# Designing a nanobody against a Micromonosporaceae ester cyclase

Target, an ester cyclase from Micromonosporaceae: MNVNELRKLNTHFFDEVFRRRNVDAIDELLSDDFVEHTPAPGQDTGKQGAKEFIGQALAAFPDMDVEIEHEIAEGDTVATVVRFTGTHQGEFAGVPATGRKVSVYFIDVTRYRDGLCTEHWGLPDIGNLMVQLGAAPGGPR

Starting nanobody, numbered sequentially along its chain: DVQLQASGGGSVQAGGSLRLSCVASQNLLDFISMGWYRQVPGSQRERVALITVDLTFYAGSVEGRFTISRDNAKNSIYLQMNNLKPEDSAVYYCRAASRGAYWGQGTQVTVSS

Structure prediction before any mutation:
């Protein structure tokens, strides 16, 4: 797999899952042996866990948009700097809906085999997100 | 309601060729992925070829011998199988997916030595 193929696969995932809100695409785009290396608390590490987590995020931010701001591909791996925006209209990460708009970075690393994503590491800027939601420890009232 | 109709299986001597066809009941552009799978009795289904994002991917065991293609005007997906080996004998299934996965009926491929 070359860099251009990796970038096409990565872009397609964001377009189909997040922009088109097609959570069932995860069944097709992730391998059966997929592993999430950075699961949220209580998230199963397989692709069903990814479906459930992403489905919850989409439900909590009905106007969610994602923008790939930077992308590095080498070998079988893509690293992506994503800007996530949306309005907090449902429970997420233990925080009931606040109605606040958010804009945060999310760093995403994925490995591919035979056209499918087999491994994922995700690092959301969770501290900044919680500040923007007004839910940070010792934060807003 | 999506239906897939697979055909083109049969018997062939080792070194021969076959072309499998799969006709979809809807426009191929509506699918996020399309592929061919095979299964021998007692084994799980193995993906042998995949089309996604206009890219093609193959299992290592068939790479260089099998070619997946599509004809959007005919709503058809093909698997050209060249230089067939006895190990390629299996029931072959086409699959396409959008908001759910759809399977064609199996077509038997038998390769004799």
């Amino acid at each position: 797999m070359n860099v251009n193929e990796l970038r096409k696969l990565n872009t397609h995932f964001f377009d189909e899952v997040f922009r088109r809100r097609n959570v069932d695409a995860i069944d097709e785009l992730l391998s059966d042996d997929f592993v999430e290396h950075t699961p949220a608390p209580g998230q199963d590490t397989g692709k069903q866990g990814a479906k459930e987590f992403i489905g919850q995020a989409l439900a909590a931010f009905p106007d969610m948009d994602v923008e790939i701001e930077h992308e590095i591909a080498e070998g079988d791996t893509v690293a992506t700097v994503v800007r996530f925006t949306g309005t907090h209209q449902g429970e997420f990460a233990g925080v009931p809906a606040t109605g606040r708009k958010v804009s945060v970075y999310f760093i995403d690393v994925t490995r591919y085999r035979d056209g499918l994503c087999t491994e994922h590491w995700g690092l959301p800027d969770i501290g900044n997100l919680m500040v923007q939601l007004g839910a940070a420890p010792g934060g807003p009232r | 309601d999506v239906q897939l109709q697979a055909s083109g299986g049969g018997s062939v001597q080792a070194g021969g060729s076959l072309r499998l066809s799969c006709v979809a009941s809807q426009n191929l552009l509506d699918f996020i992925s399309m592929g061919w799978y095979r299964q021998v009795p007692g084994s799980q289904r193995e993906r042998v070829a995949l089309i996604t994002v206009d890219l093609t991917f193959y299992a290592g065991s068939v790479e260089g011998r099998f070619t997946i293609s599509r004809d959007n005007a005919k709503n058809s997906i093909y698997l050209q199988m060249n230089n067939l080996k006895p190990e390629d004998s299996a029931v072959y299934y086409c699959r396409a997916a959008s908001r759910g996965a759809y399977w064609g009926q199996g077509t038997q491929v038998t390769v004799s030595s």

All structures and binding effects here, however plausible, are computed rather than measured.

## CDR3 and CDR1

Problem 1. What is the likely effect of R95H in CDR3?

Solution. A large predicted gain in binding. Arg95 forms a salt bridge with the target's Glu28, which His95 only grazes. However, new hydrogen bonds link the binder's Ser98 backbone to the target's Asn22, and the binder's Arg99 to the target's Arg20 backbone. The shorter side chain may let the loop settle more favorably. This design becomes the running best, the base for the next step.

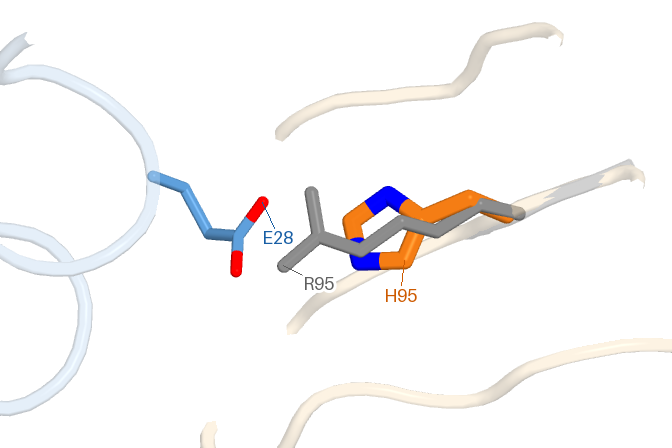
R95H beside the target's Glu28, with the old side chain gray, the new one orange and target residues blue. Dashes in these pictures mark polar contacts in a single prediction; only those that persist from model to model count as bonds in the text.

Problem 2. With S33F in CDR1, would the binder be expected to hold the target more firmly?

Solution. No, far less firmly. Ser33 makes only slight contact with the target's Glu28, and with Phe33 no reliable binding pose emerges. A rigid, nonpolar ring probably suits this acidic neighbor poorly. Ser33 stays.

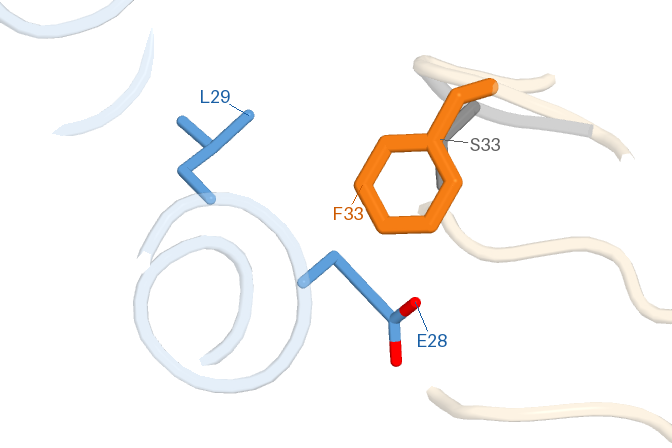
S33F overlaid on the earlier pose, near the target's Glu28 and Leu29.

## CDR2 and the neighboring loops

Problem 3. How would you summarize the binding consequence of F57R in CDR2?

Solution. Greatly reduced predicted binding. Phe57 rests against the target's Met1, Asp114 and Gly115, all in loops. Arginine could in principle pair with the aspartate, yet the variant cannot be placed with confidence. A flat, nonpolar face seems to matter more here than a complementary charge. Phe57 is kept.

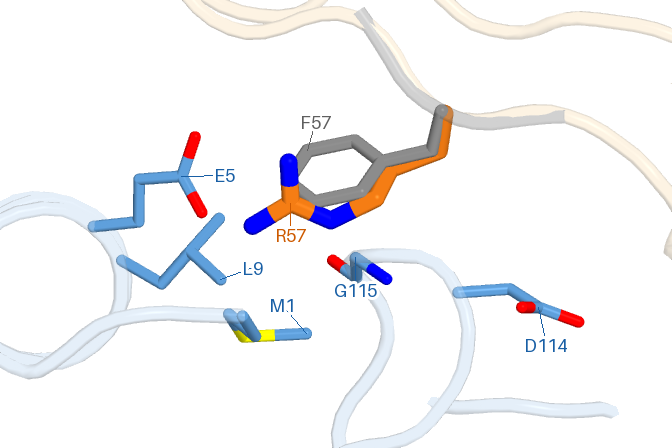
F57R overlaid on the earlier pose, near the target's Met1, Asp114 and Gly115.

Problem 4. Does L55S in CDR2 help or hurt?

Solution. It hurts predicted binding badly. Leu55 lies against the target's helical Glu5 and Lys8, whose side chains offer nonpolar stems beneath their charged tips. Serine is probably too small and polar to cover them, and the pose becomes uncertain. Leu55 remains.

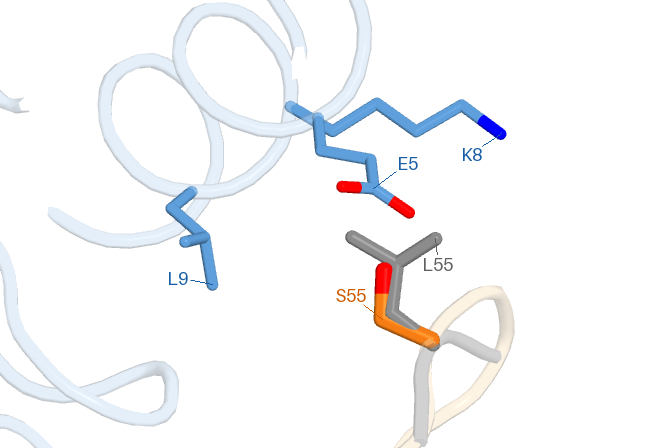
L55S overlaid on the earlier pose, near the target's Glu5, Lys8 and Leu9.

Problem 5. What is the likely effect of I32Y/H95R/R99S, across CDR1 and CDR3?

Solution. A large predicted loss, with no dependable pose. In the running best, Ile32 touches the target's His12, Glu16, Ala25 and Glu28, His95 grazes Glu28, and Arg99 bonds to the target's Arg20 backbone. H95R undoes the first step's gain, and serine probably cannot reach as arginine does, but the blame cannot be divided. None is kept.

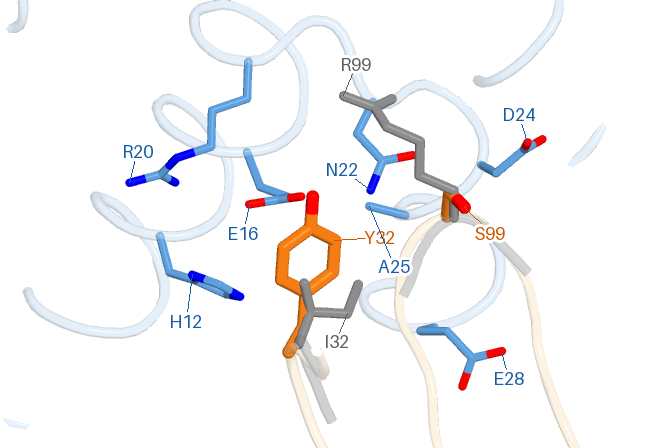
I32Y and R99S overlaid on the earlier pose, near the target's His12, Glu16, Arg20 and Asn22.

Problem 6. With F57H in CDR2, would the binder be expected to grip more firmly?

Solution. No, less firmly. His57 touches the target's Asp114 and hydrogen-bonds to its backbone, but gives up phenylalanine's contacts with the target's Met1 and Gly115. The target's Lys8 gains a salt bridge to the binder's Asp54 and loses contact with the binder's Leu55. The polar gains apparently fail to repay the lost packing, so Phe57 stays.

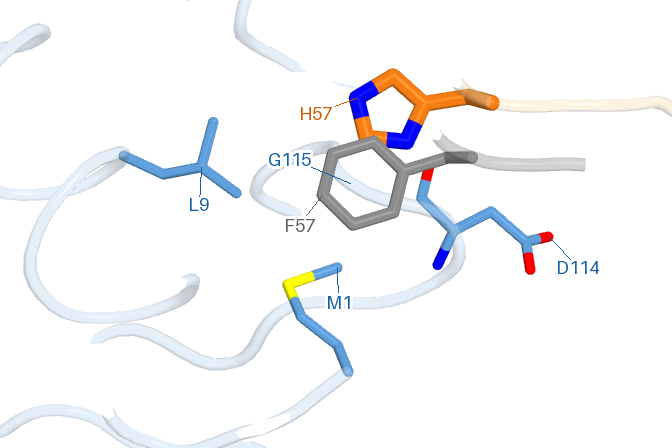
F57H beside the target's Met1, Asp114 and Gly115.

Problem 7. In brief, what does R99L in CDR3 do to binding?

Solution. It sharply reduces predicted binding. Arg99 leans on the target's Asn22 and donates a hydrogen bond to the target's Arg20 backbone. Leucine cannot make that bond, which may be why no convincing pose is found. Arg99 is retained.

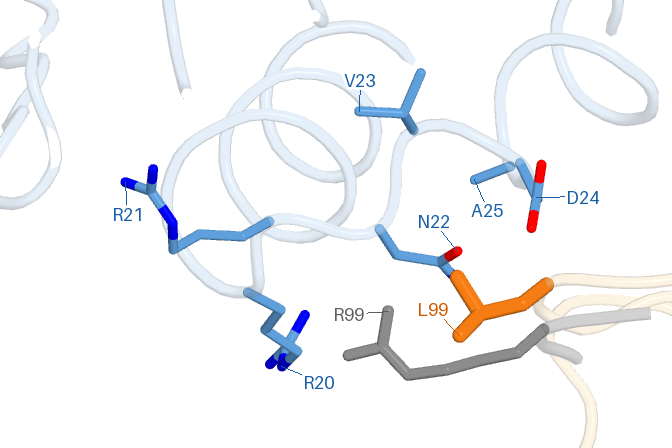
R99L overlaid on the earlier pose, near the target's Arg20, Asn22 and Asp24.

## Around the target's helices

Problem 8. Does V53I in CDR2 help or hurt?

Solution. Neither, by prediction. Val53 sits against the target's Lys8 and His12. The slightly larger isoleucine also reaches the target's Leu9, and the binder's Asp54 forms a salt bridge with Lys8. These additions bring no clear benefit, for reasons the contacts do not reveal. The running best keeps Val53.

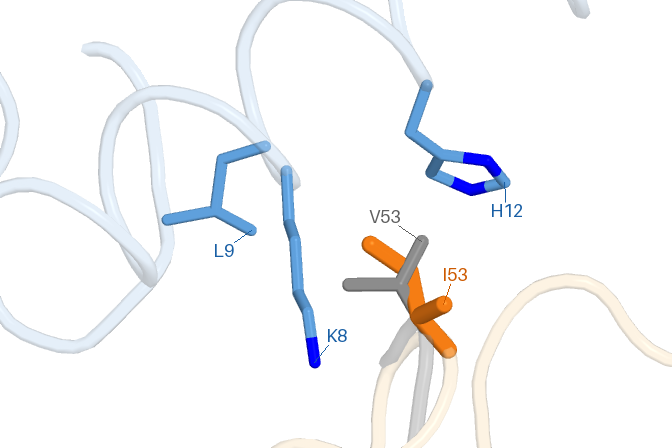
V53I beside the target's Lys8, Leu9 and His12.

Problem 9. What is the likely effect of I32F in CDR1?

Solution. A predicted gain in binding. Phe32 preserves isoleucine's contacts with the target's His12, Glu16, Ala25 and Glu28, and extends to its Leu29. The ring plausibly fills this space between helices more completely, outweighing a lost contact between the binder's Leu55 and the target's Lys8. This is the new running best.

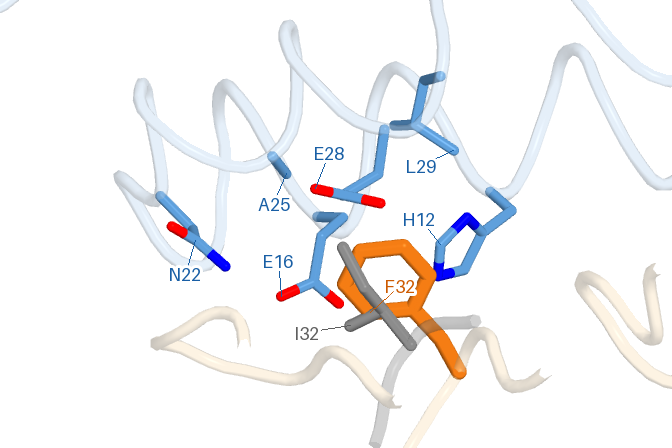
I32F among the target's His12, Glu16, Ala25, Glu28 and Leu29.

Problem 10. With L55E in CDR2, would the binder be expected to hold on more firmly?

Solution. No, much less firmly, and its pose is unresolved. Leu55 now lies against the target's Glu5 and Leu9. Glutamate would put a negative charge beside an acid and a hydrophobic side chain. As with serine, the result suggests that this position needs nonpolar bulk. Leu55 stays.

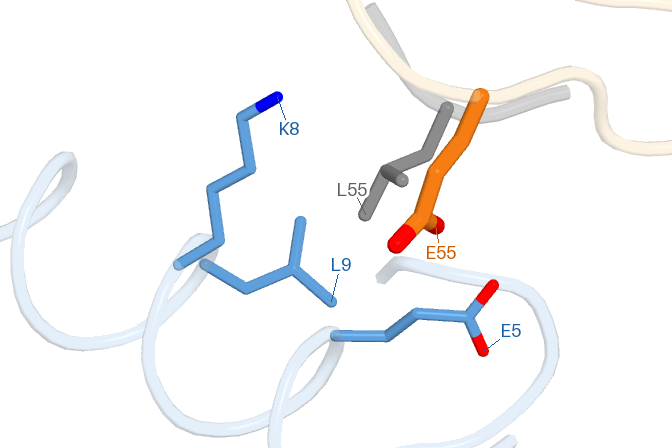
L55E overlaid on the earlier pose, near the target's Glu5, Lys8 and Leu9.

Problem 11. How would you summarize the binding consequence of L50R/D54S/F57S in CDR2?

Solution. Greatly reduced predicted binding, without a trustworthy pose. Beforehand, Leu50 only skims the target's Asp114 and Leu116, and Asp54 skims its Lys8, while Phe57 presses on its Asp114 and Gly115. Earlier results make losing the ring a reasonable suspect, though this step isolates nothing. All are discarded.

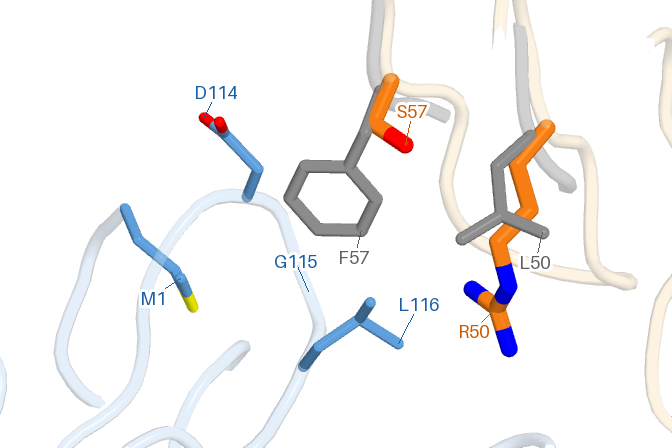
L50R and F57S overlaid on the earlier pose, near the target's Asp114, Gly115 and Leu116.

Problem 12. Does S33K/T52I/V53I, across CDR1 and CDR2, help or hurt?

Solution. It helps predicted binding. Ser33 has no consistent contact, whereas Lys33 lies along the target's Glu28, forming a salt bridge and a hydrogen bond to its backbone. Ile52 turns threonine's glancing contacts with the target's Leu9 and Gly115 into firm packing. Ile53, like valine here, touches the target's Lys8, Leu9 and His12. Elsewhere, the binder's framework Arg47 gains a salt bridge to the target's Asp114, and the binder's Leu55 regains Lys8.

V53I alone changed little earlier, so the added charge, the more hydrophobic position 52, or both probably contribute. All three enter the running best.

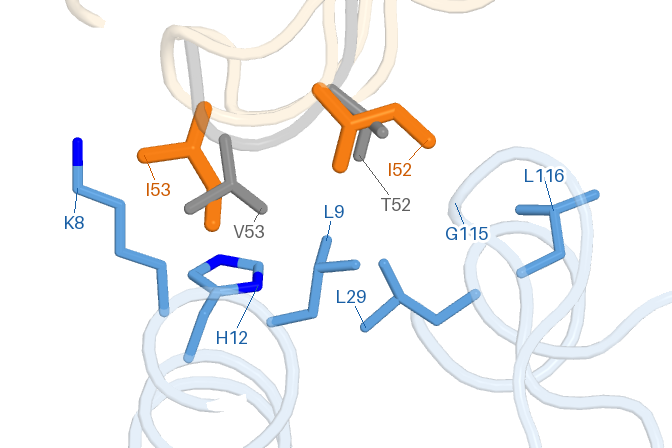
T52I and V53I beside the target's Lys8, Leu9, His12 and Gly115.

Problem 13. What is the likely effect of F32N/K33R/S98Y, across CDR1 and CDR3?

Solution. A large predicted loss. Asn32 hydrogen-bonds to the target's His12, Glu16 and Glu28, but surrenders most of the ring's packing. Arg33 keeps lysine's bond to the Glu28 backbone without the salt bridge. Tyr98 only brushes the target, losing the backbone bond from Ser98 to the target's Asn22. A hydrogen bond that the binder's His95 makes to Glu28 in the running best also disappears. The new bonds seem a poor trade, though no single substitution can be blamed. None is adopted.

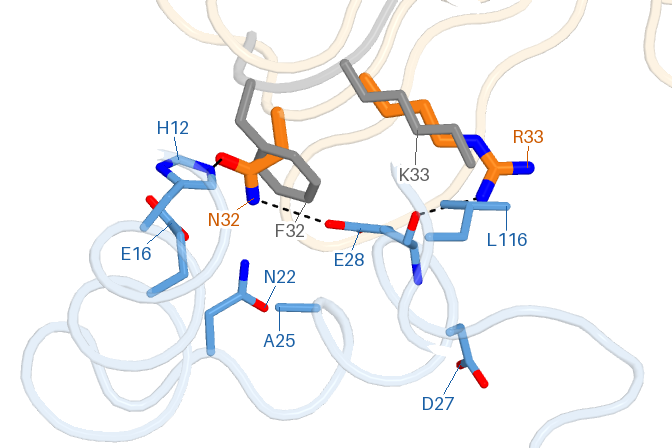
F32N and K33R near the target's His12, Glu16, Ala25 and Glu28.

## Along CDR2 and across to CDR3

Problem 14. With D54P in CDR2, would the binder be expected to hold the target more firmly?

Solution. No, far less firmly. Asp54 forms a salt bridge with the target's Lys8, which proline hardly touches. The binder's Ile53 also loses the target's Leu9 and His12, suggesting that proline's constrained backbone reshapes the loop as well as removing a charge. Asp54 stays.

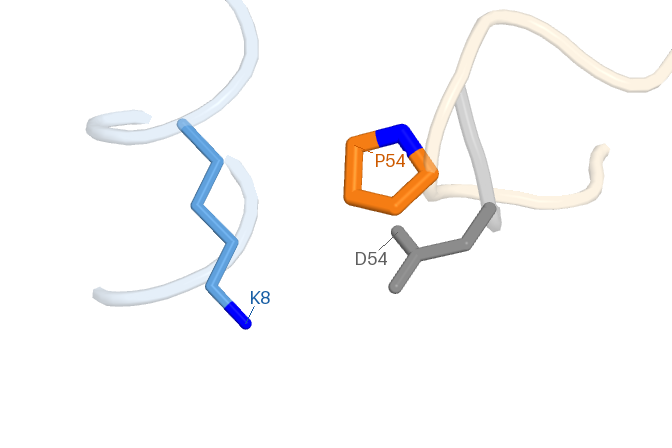
D54P beside the target's Lys8.

Problem 15. In brief, what does I53L in CDR2 do to binding?

Solution. Predicted binding is essentially unaltered. Leucine meets the same target residues as isoleucine, Lys8, Leu9 and His12, although the binder's Leu55 slips off Lys8. The site appears to accept similar aliphatic side chains regardless of branching. The running best keeps Ile53.

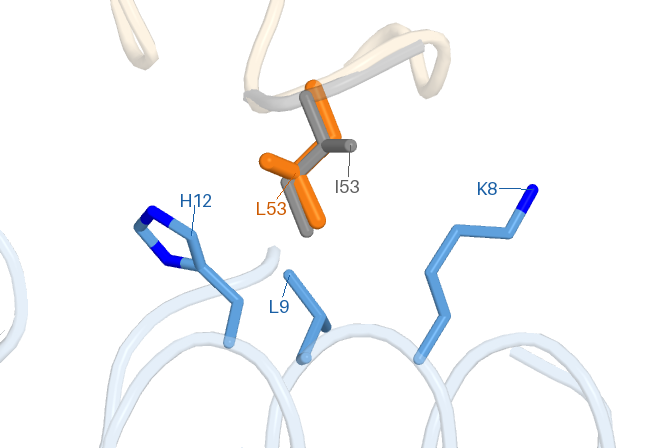
I53L beside the target's Lys8, Leu9 and His12.

Problem 16. Does I52F/F57I/A97K, across CDR2 and CDR3, help or hurt?

Solution. It hurts predicted binding severely, leaving no credible pose. In the running best, Ile52 and Phe57 both meet the target's Gly115, and Ala97 sits against its Glu28. Swapping the ring and the branched chain may spoil their fit, and lysine may be too bulky despite its suitable charge. These possibilities cannot be separated, and all three substitutions are dropped.

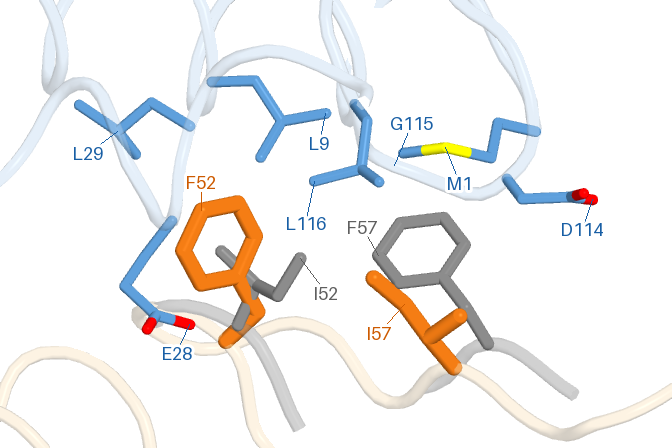
I52F and F57I overlaid on the earlier pose, near the target's Met1, Leu9, Asp114 and Gly115.

Problem 17. What is the likely effect of I53L/R99I/A101L, across CDR2 and CDR3?

Solution. A large predicted loss. Leu53 preserves isoleucine's contacts, while the binder's Leu55 again leaves the target's Lys8. Ile99 packs against the target's Asn22 and Leu101 against its Glu28, where Arg99 and Ala101 now make only faint contact. Since I53L alone is about neutral, the CDR3 pair is the likelier cause. The contacts do not explain the drop, though nonpolar groups may suit this polar patch poorly. The running best is unchanged.

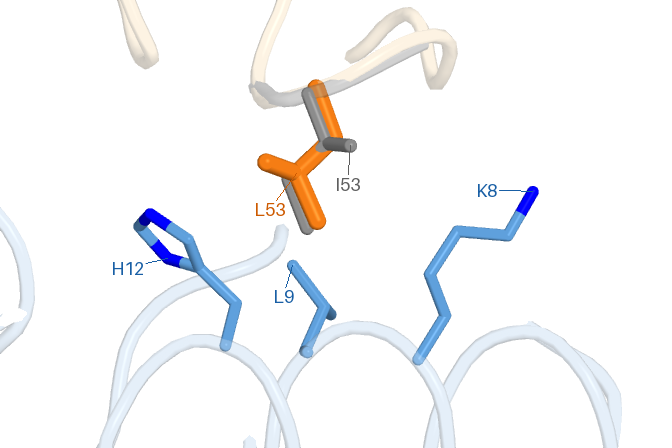
I53L next to the target's Lys8, Leu9 and His12.

## What this target wants from a binder

The overall best comes from step 12 and carries I32F/S33K/T52I/V53I/R95H. It has a confidently modelled interface and is predicted to bind far better than the starting nanobody.

Final sequence: DVQLQASGGGSVQAGGSLRLSCVASQNLLDFFKMGWYRQVPGSQRERVALIIIDLTFYAGSVEGRFTISRDNAKNSIYLQMNNLKPEDSAVYYCHAASRGAYWGQGTQVTVSS

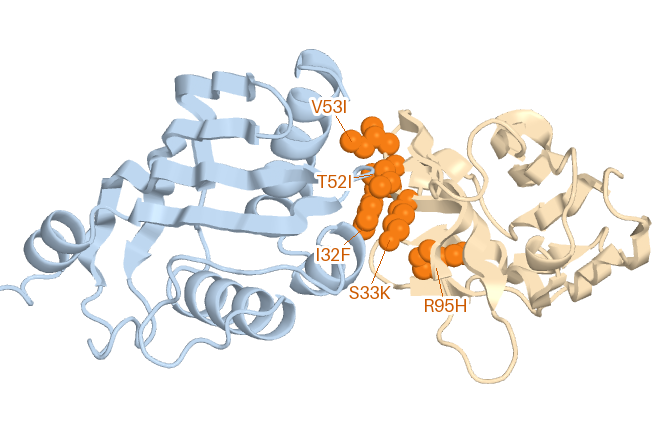
The final complex, with the target pale blue, the binder pale orange and side chains that differ from the start as orange spheres.

In CDR1, the predictions favor phenylalanine at 32, reaching from the target's His12 to its Leu29. Lysine at 33 complements the target's Glu28, although its benefit is seen only in combination.

In CDR2, they favor nonpolar packing: Leu55 on the target's Glu5, Lys8 and Leu9, and Phe57 on its Met1, Asp114 and Gly115. Ile52, also introduced in combination, adds cover over Leu9 and Gly115, while position 53 accepts valine, isoleucine or leucine. Salt bridges accompany this packing, from the binder's Asp54 to the target's Lys8 and from the binder's Arg47 to the target's Asp114.

In CDR3, they favor histidine over arginine at 95, with the binder's small Ala97 against the target's Glu28 and the binder's Ser98 backbone bonded to the target's Asn22. Arg99 is best retained, even though its final contacts are slight.

The predictions argue against polar or charged replacements at binder positions 55 and 57, phenylalanine at 33, proline at 54 and leucine at 99. Extra hydrogen bonds alone are a poor guide, since the variants that trade away aromatic packing for them are predicted to bind less well.